Mutational analysis of a nanobody against a Lactobacillus PemK/MazF family toxin

The target is a type II toxin-antitoxin system PemK/MazF family toxin from an unclassified Lactobacillus.

Target sequence: MTTNFNVNDIVDAYVTYFEGEGGKRRPVLVVGRDNDTVDVLKITSKYEGKSKSVKAHRYPLKDWQIEGLSKSSYVDIMAIQKLYIPEQRYMIKRGTITDDDLEGLAKFITKYA

Starting nanobody, numbered sequentially along the chain: QVQLQESGGGLVQAGGSLRLSCAASGSSGIIWIKGWYRQAPGKQRELVAHSIFDIGIEYADSVKGRFTISRDNAKNTVYLQMNSLKPEDTAVYYCNAGAQGWKDGYLKYWGQGTQVTVSS

All structures and outcomes are computational predictions of the interface, and none has been tested experimentally.

The first variant changes nanobody W to Y at position 32 (CDR1), F to L at position 53 (CDR2) and G to D at position 101 (CDR3). The starting design has no reliable binding pose, so the original contacts are unknown. The variant ranks worse and also lacks a reliable pose, leaving the decline unexplained. The starting design remains the template, the best design so far and the basis for the next variant.

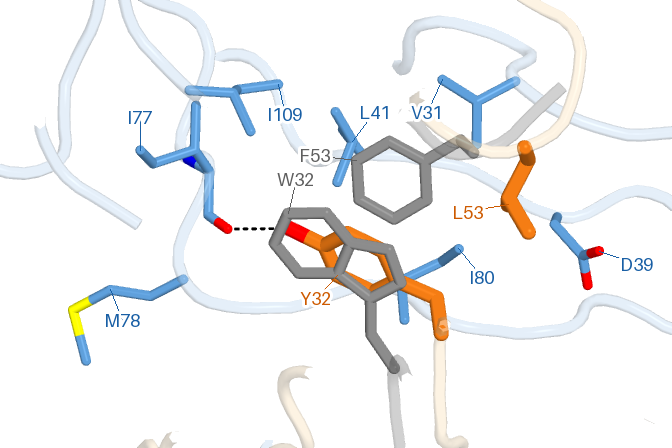
F to L at position 53 and W to Y at position 32 near target V31, L41 and I80, with old side chains gray, new ones orange and target residues blue. In every panel, a dashed line is a polar contact in that particular model; the description keeps to bonds found in a majority of the models.

The next variant combines I to V at position 52 and G to R at position 56 (CDR2) with D to N at position 104 (CDR3), again with no known prior contacts. It scores above the template and replaces it. V52 packs against target A106 and I109, R56 also meets A106, and N104 makes no persistent contact. CDR2 appears to settle on a nonpolar face of this target helix, although no single mutation can be credited.

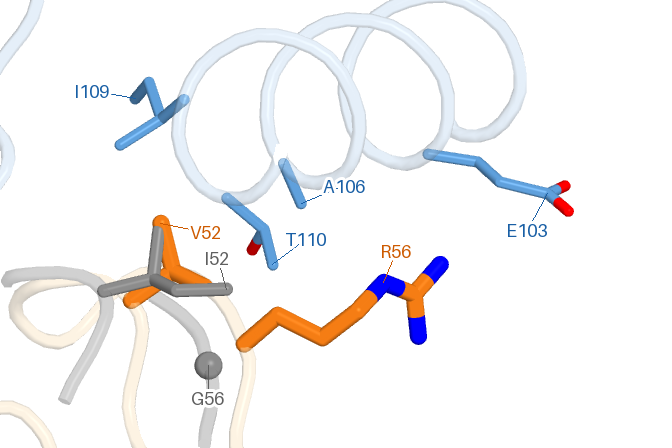
I to V at position 52 and G to R at position 56, beside target A106 and I109.

In CDR2, I to W at position 55 replaces a residue nestled among target V7, N8, V31, L102 and L105. The mutation is predicted to destabilize the complex severely, and the nanobody can no longer be placed reliably. The indole is probably too large for this mostly aliphatic pocket.

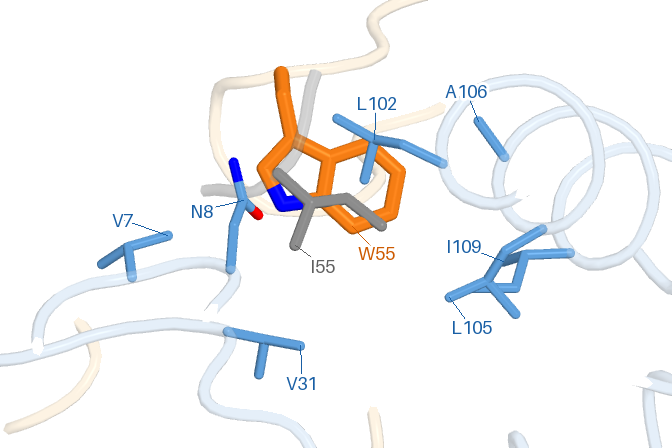
I to W at position 55, among target V7, V31, L102 and L105.

V to Y at position 52 alters the contact with target A106 and I109. This variant ranks worse, with an uncertain pose. A phenol ring may need more room than the helix surface allows.

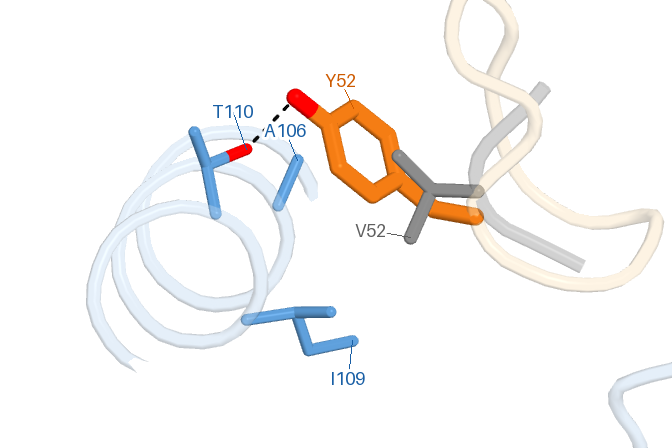
V to Y at position 52, beside target A106, I109 and T110.

N to V at position 104 changes a residue with no consistent partner on the target. The ranking is essentially unchanged, and the template keeps N104. The valine grazes target M78 and Y112, while nanobody K34 loses its contact with target A113. These changes seem either minor or offsetting.

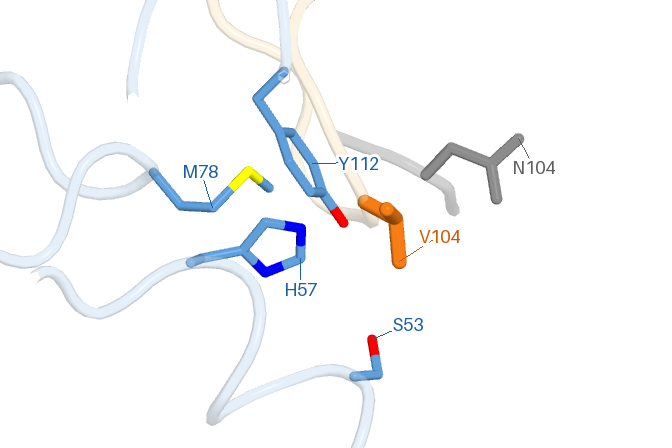
N to V at position 104, near target M78 and Y112.

I to V at position 55 is paired with Y to I at position 106 (CDR3). I55 occupies the pocket around target V31, and Y106 rests on target A113. The pair scores far below the template and yields no dependable pose. Both side chains shrink, so either could be giving up packing.

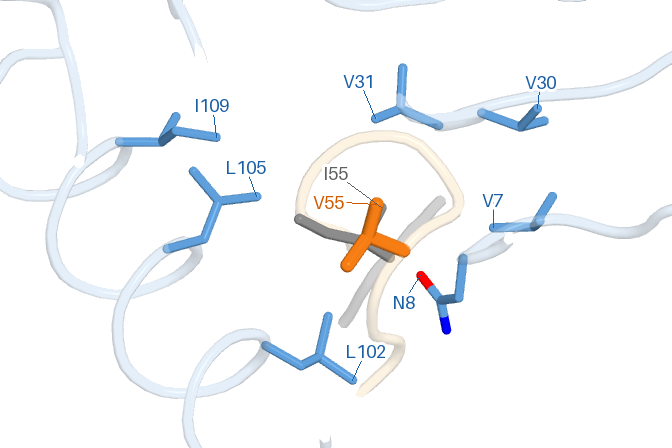
I to V at position 55 in the double mutant, among target V7, V31 and L102.

Made alone, I to V at position 55 removes one carbon from the same pocket. It is predicted to weaken binding, again leaving the pose unresolved, plausibly because valine underfills the site. The loss is smaller than for the pair, suggesting that isoleucine at position 106 adds its own penalty.

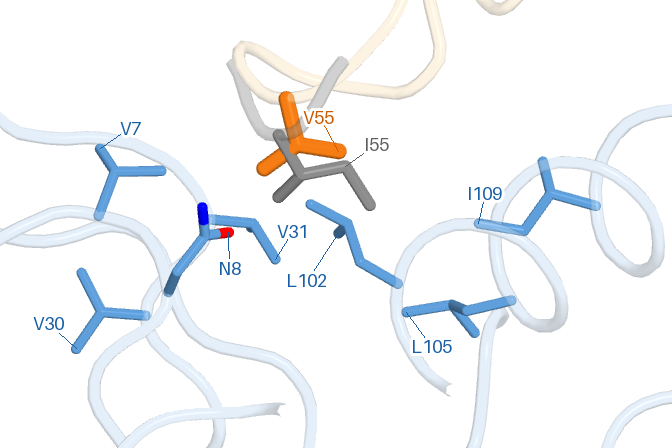
I to V at position 55 alone, among target V7, V31 and L102.

Y to F at position 106 removes the hydroxyl from the ring that touches target A113. The variant ranks better and becomes the template. F106 packs against target M78 instead, and a fully nonpolar ring likely suits that methionine side chain.

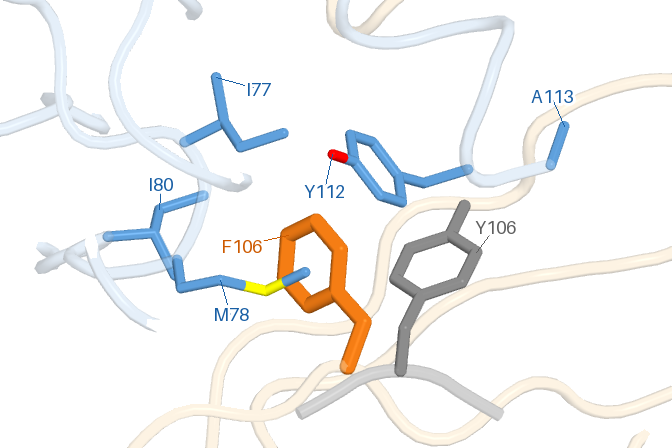
Y to F at position 106, near target M78, Y112 and A113.

W to Y at position 32 is combined with K to E at position 108 (CDR3). W32 only brushes target V31 and D39, whereas K108 hydrogen bonds to the backbone of target Y112 and lies against A113. Together the mutations are predicted to destabilize the complex. Y32 makes marginal contact with target A113, and E108 has no lasting contact. Glutamate cannot donate the lysine's hydrogen bond, which may contribute.

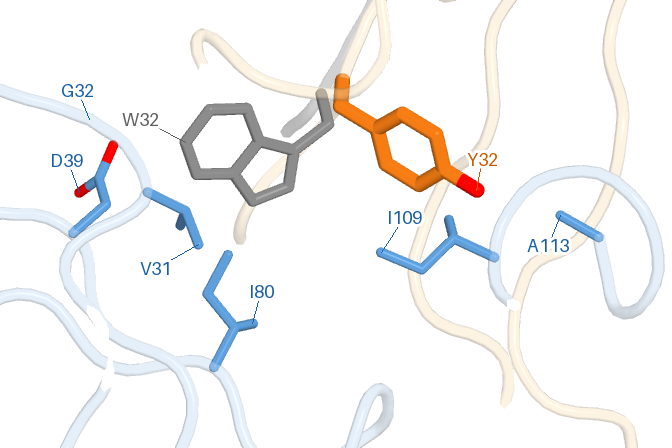
W to Y at position 32, with target V31, D39 and A113.

K to V at position 108 replaces only the lysine that engages target Y112 and A113. It scores below the template. Valine keeps neither contact, consistent with a need here for a long side chain that donates a hydrogen bond.

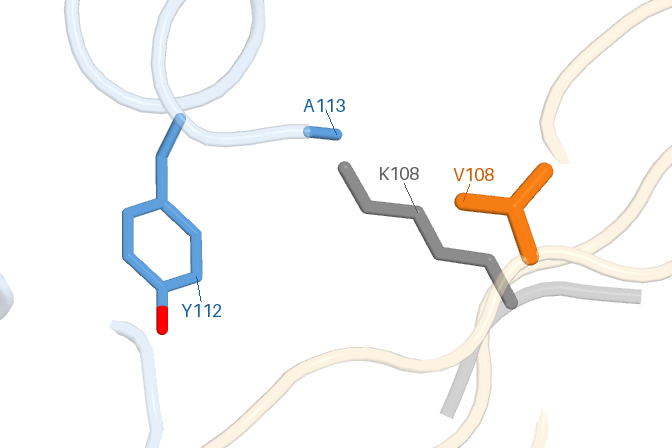
K to V at position 108, beside target Y112 and A113.

The following variant carries I to F at position 31 (CDR1) and Q to R at position 100 (CDR3). I31 has no regular target contact, and Q100 lies against target I80. The pair is predicted to strengthen binding and is carried forward. F31 also lacks a steady partner, while R100 packs against target F18 and M78 and hydrogen bonds to the M78 backbone. In CDR1, I30 exchanges target Q81 for D39, and W32 gains target I77 and M78. The reach and donor groups of arginine offer one explanation, but an indirect effect of F31 on its loop cannot be separated from it.

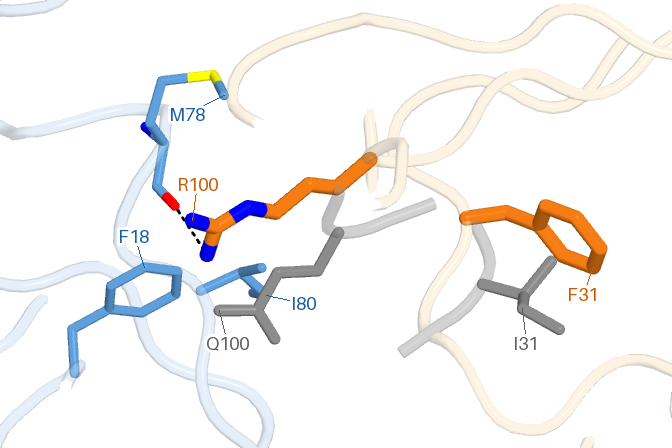
Q to R at position 100 and I to F at position 31, with target F18, M78 and I80.

I to D at position 30 changes a CDR1 residue that contacts target D39, I80 and K82. The variant ranks worse. D30 only skims target K82, and nanobody W32 loses target I77. Aspartate offers less nonpolar surface and may be repelled by target D39.

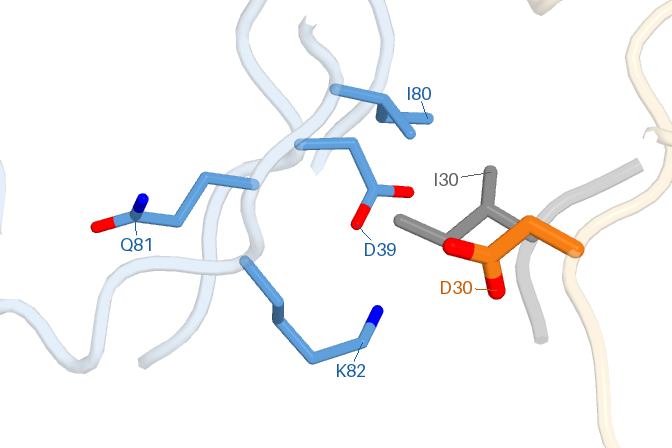
I to D at position 30, beside target D39, I80 and K82.

W to Y at position 32 is now made alone, with the tryptophan resting on target I77 and M78. It is predicted to stabilize the complex and enters the template. Y32 hydrogen bonds to the backbone of target I77 and packs against I77, I80 and I109, apparently anchoring its hydroxyl while covering nonpolar surface. The earlier variants containing this mutation had other templates and accompanying mutations, either of which could explain their lower ranking.

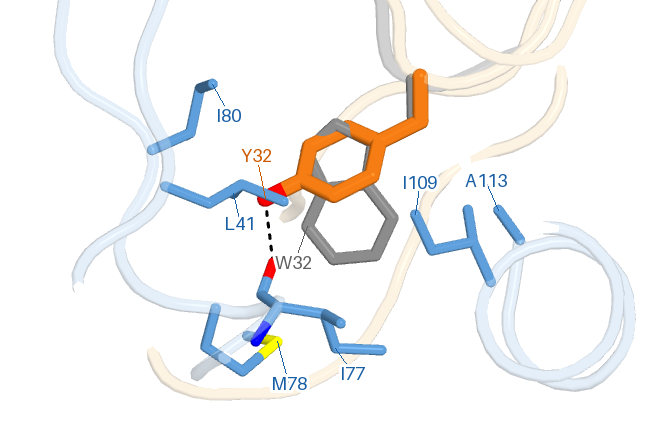
W to Y at position 32, among target I77, I80 and I109.

On this template, I to V at position 55 shortens a side chain touching target N8, V31 and L102. The variant scores below the template. V55 retains those partners and adds target V7, so the contacts alone do not explain the loss, though looser filling remains plausible.

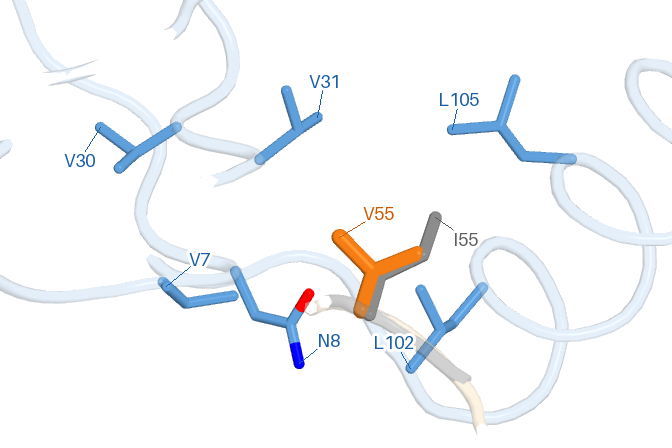
I to V at position 55, with target V7, N8, V31 and L102.

V to S at position 52 is then coupled with I to V at position 55, altering both the contact with target A106 and I109 and the neighboring pocket. This variant ranks far worse and has no credible pose. The drop exceeds that for V55 alone, suggesting that a small polar serine poorly matches the nonpolar helix face.

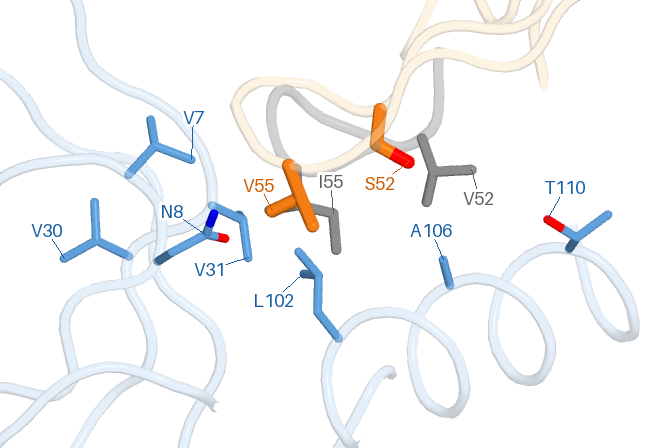
I to V at position 55 and V to S at position 52, overlaid on the template's pose near target V31, L102 and A106.

R to S at position 56 shortens the residue lying against target A106. It scores about level with the template, which retains R56. S56 touches target A106 only lightly, nanobody I33 gains target I109, and I55 loses target N8. The arginine's length and charge therefore appear dispensable.

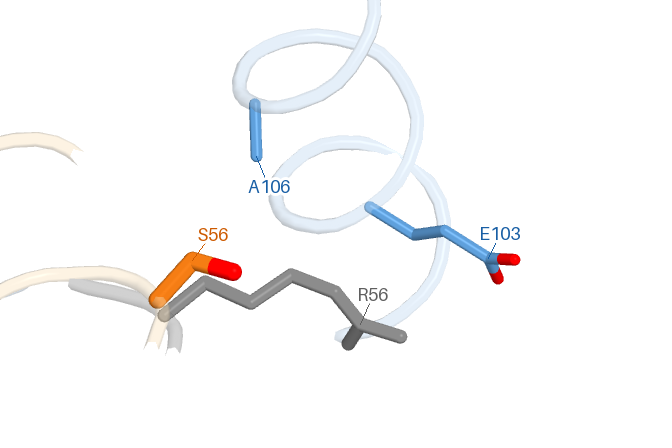
R to S at position 56, near target E103 and A106.

V to W at position 52 introduces an indole where valine meets target A106 and I109. Predicted binding weakens sharply, and no reliable pose remains. As with tyrosine here, crowding against the helix is the likely cause.

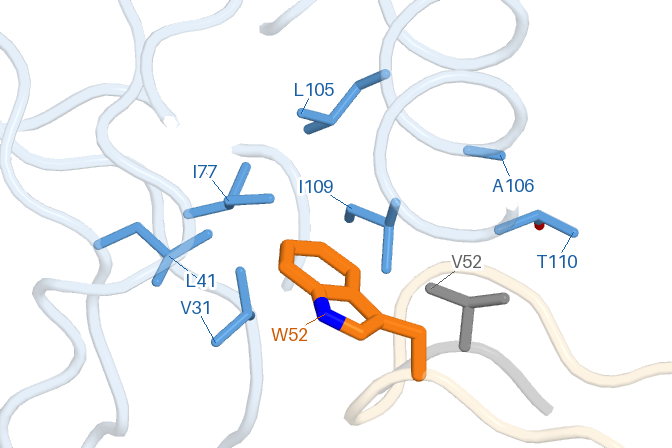
V to W at position 52, near target L105, A106 and I109.

Another variant combines R to K at position 56, R to F at position 100 and K to I at position 108. R56 contacts target A106, R100 engages target F18 and M78, and K108 at this stage just reaches target A113. The combination scores far below the template and cannot be positioned with confidence. Losing the hydrogen bond from R100 to the target M78 backbone may matter, but the individual effects are unresolved.

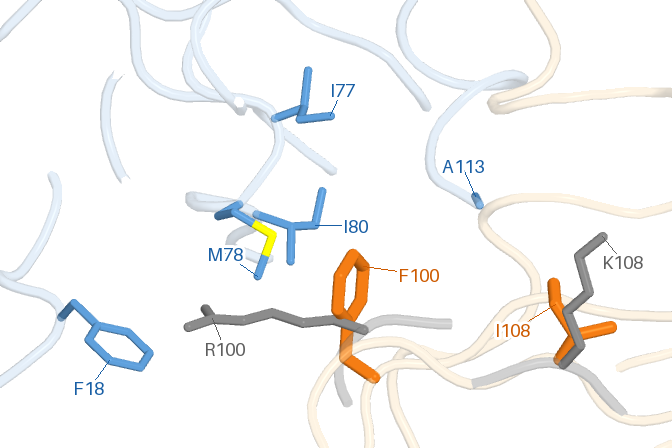
R to F at position 100 and K to I at position 108, overlaid on the template's pose near target F18, M78 and A113.

G to M at position 98 adds a side chain at a CDR3 site with no sustained target contact. The variant ranks better and is retained. M98 packs against target Y112, nanobody I33 gains target I109, and K108 regains its hydrogen bond to the target Y112 backbone, while I55 loses target N8. The flexible methionine probably fills vacant space beside the aromatic ring.

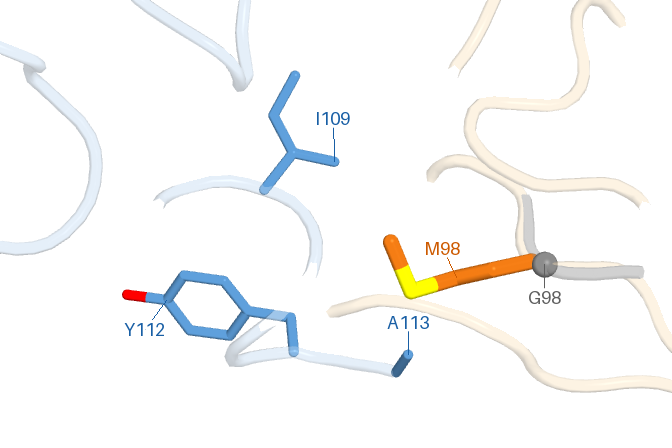
G to M at position 98, beside target I109, Y112 and A113.

This variant is the best design overall, ranking far better than the start, with a confidently predicted interface. It carries the new residues F31, Y32, V52, R56, M98, R100, N104 and F106.

Final sequence: QVQLQESGGGLVQAGGSLRLSCAASGSSGIFYIKGWYRQAPGKQRELVAHSVFDIRIEYADSVKGRFTISRDNAKNTVYLQMNSLKPEDTAVYYCNAMARGWKNGFLKYWGQGTQVTVSS

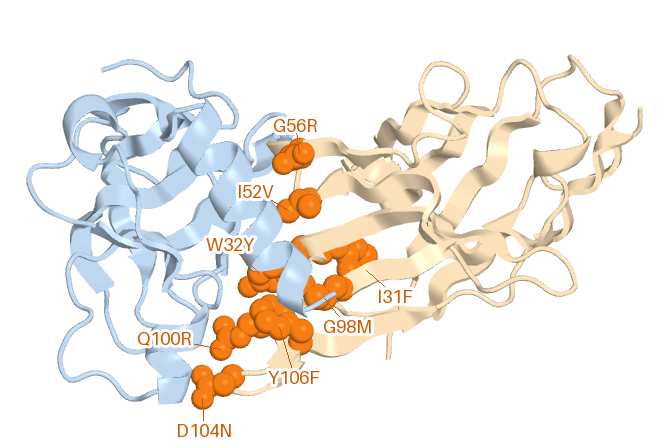
The whole final complex, with the target pale blue, the nanobody pale orange and side chains that differ from the start as orange spheres.

The predictions favor a binder that covers this target's nonpolar surface with closely sized side chains and hydrogen bonds to its exposed backbone. In CDR2, this means a compact valine at position 52 against target A106 and I109, and isoleucine at position 55 against target V31, L102 and L105. Between them, F53 packs against target V31, L41, I80 and I109, and D54 pairs backbone to backbone with target V31. In CDR1, the preferred residues are nonpolar I30 beside target I80, and Y32 bonding to the target I77 backbone. In CDR3, hydrophobic M98 and F106 cover the region around target Y112 and M78, while the long donors R100 and K108 reach the backbones of target M78 and Y112, respectively. Positions 56 and 104 appear more tolerant. The predictions disfavor aromatics or serine at position 52, tryptophan or valine at position 55, aspartate at position 30, valine at position 108 and, less directly, loss of the ring at position 106.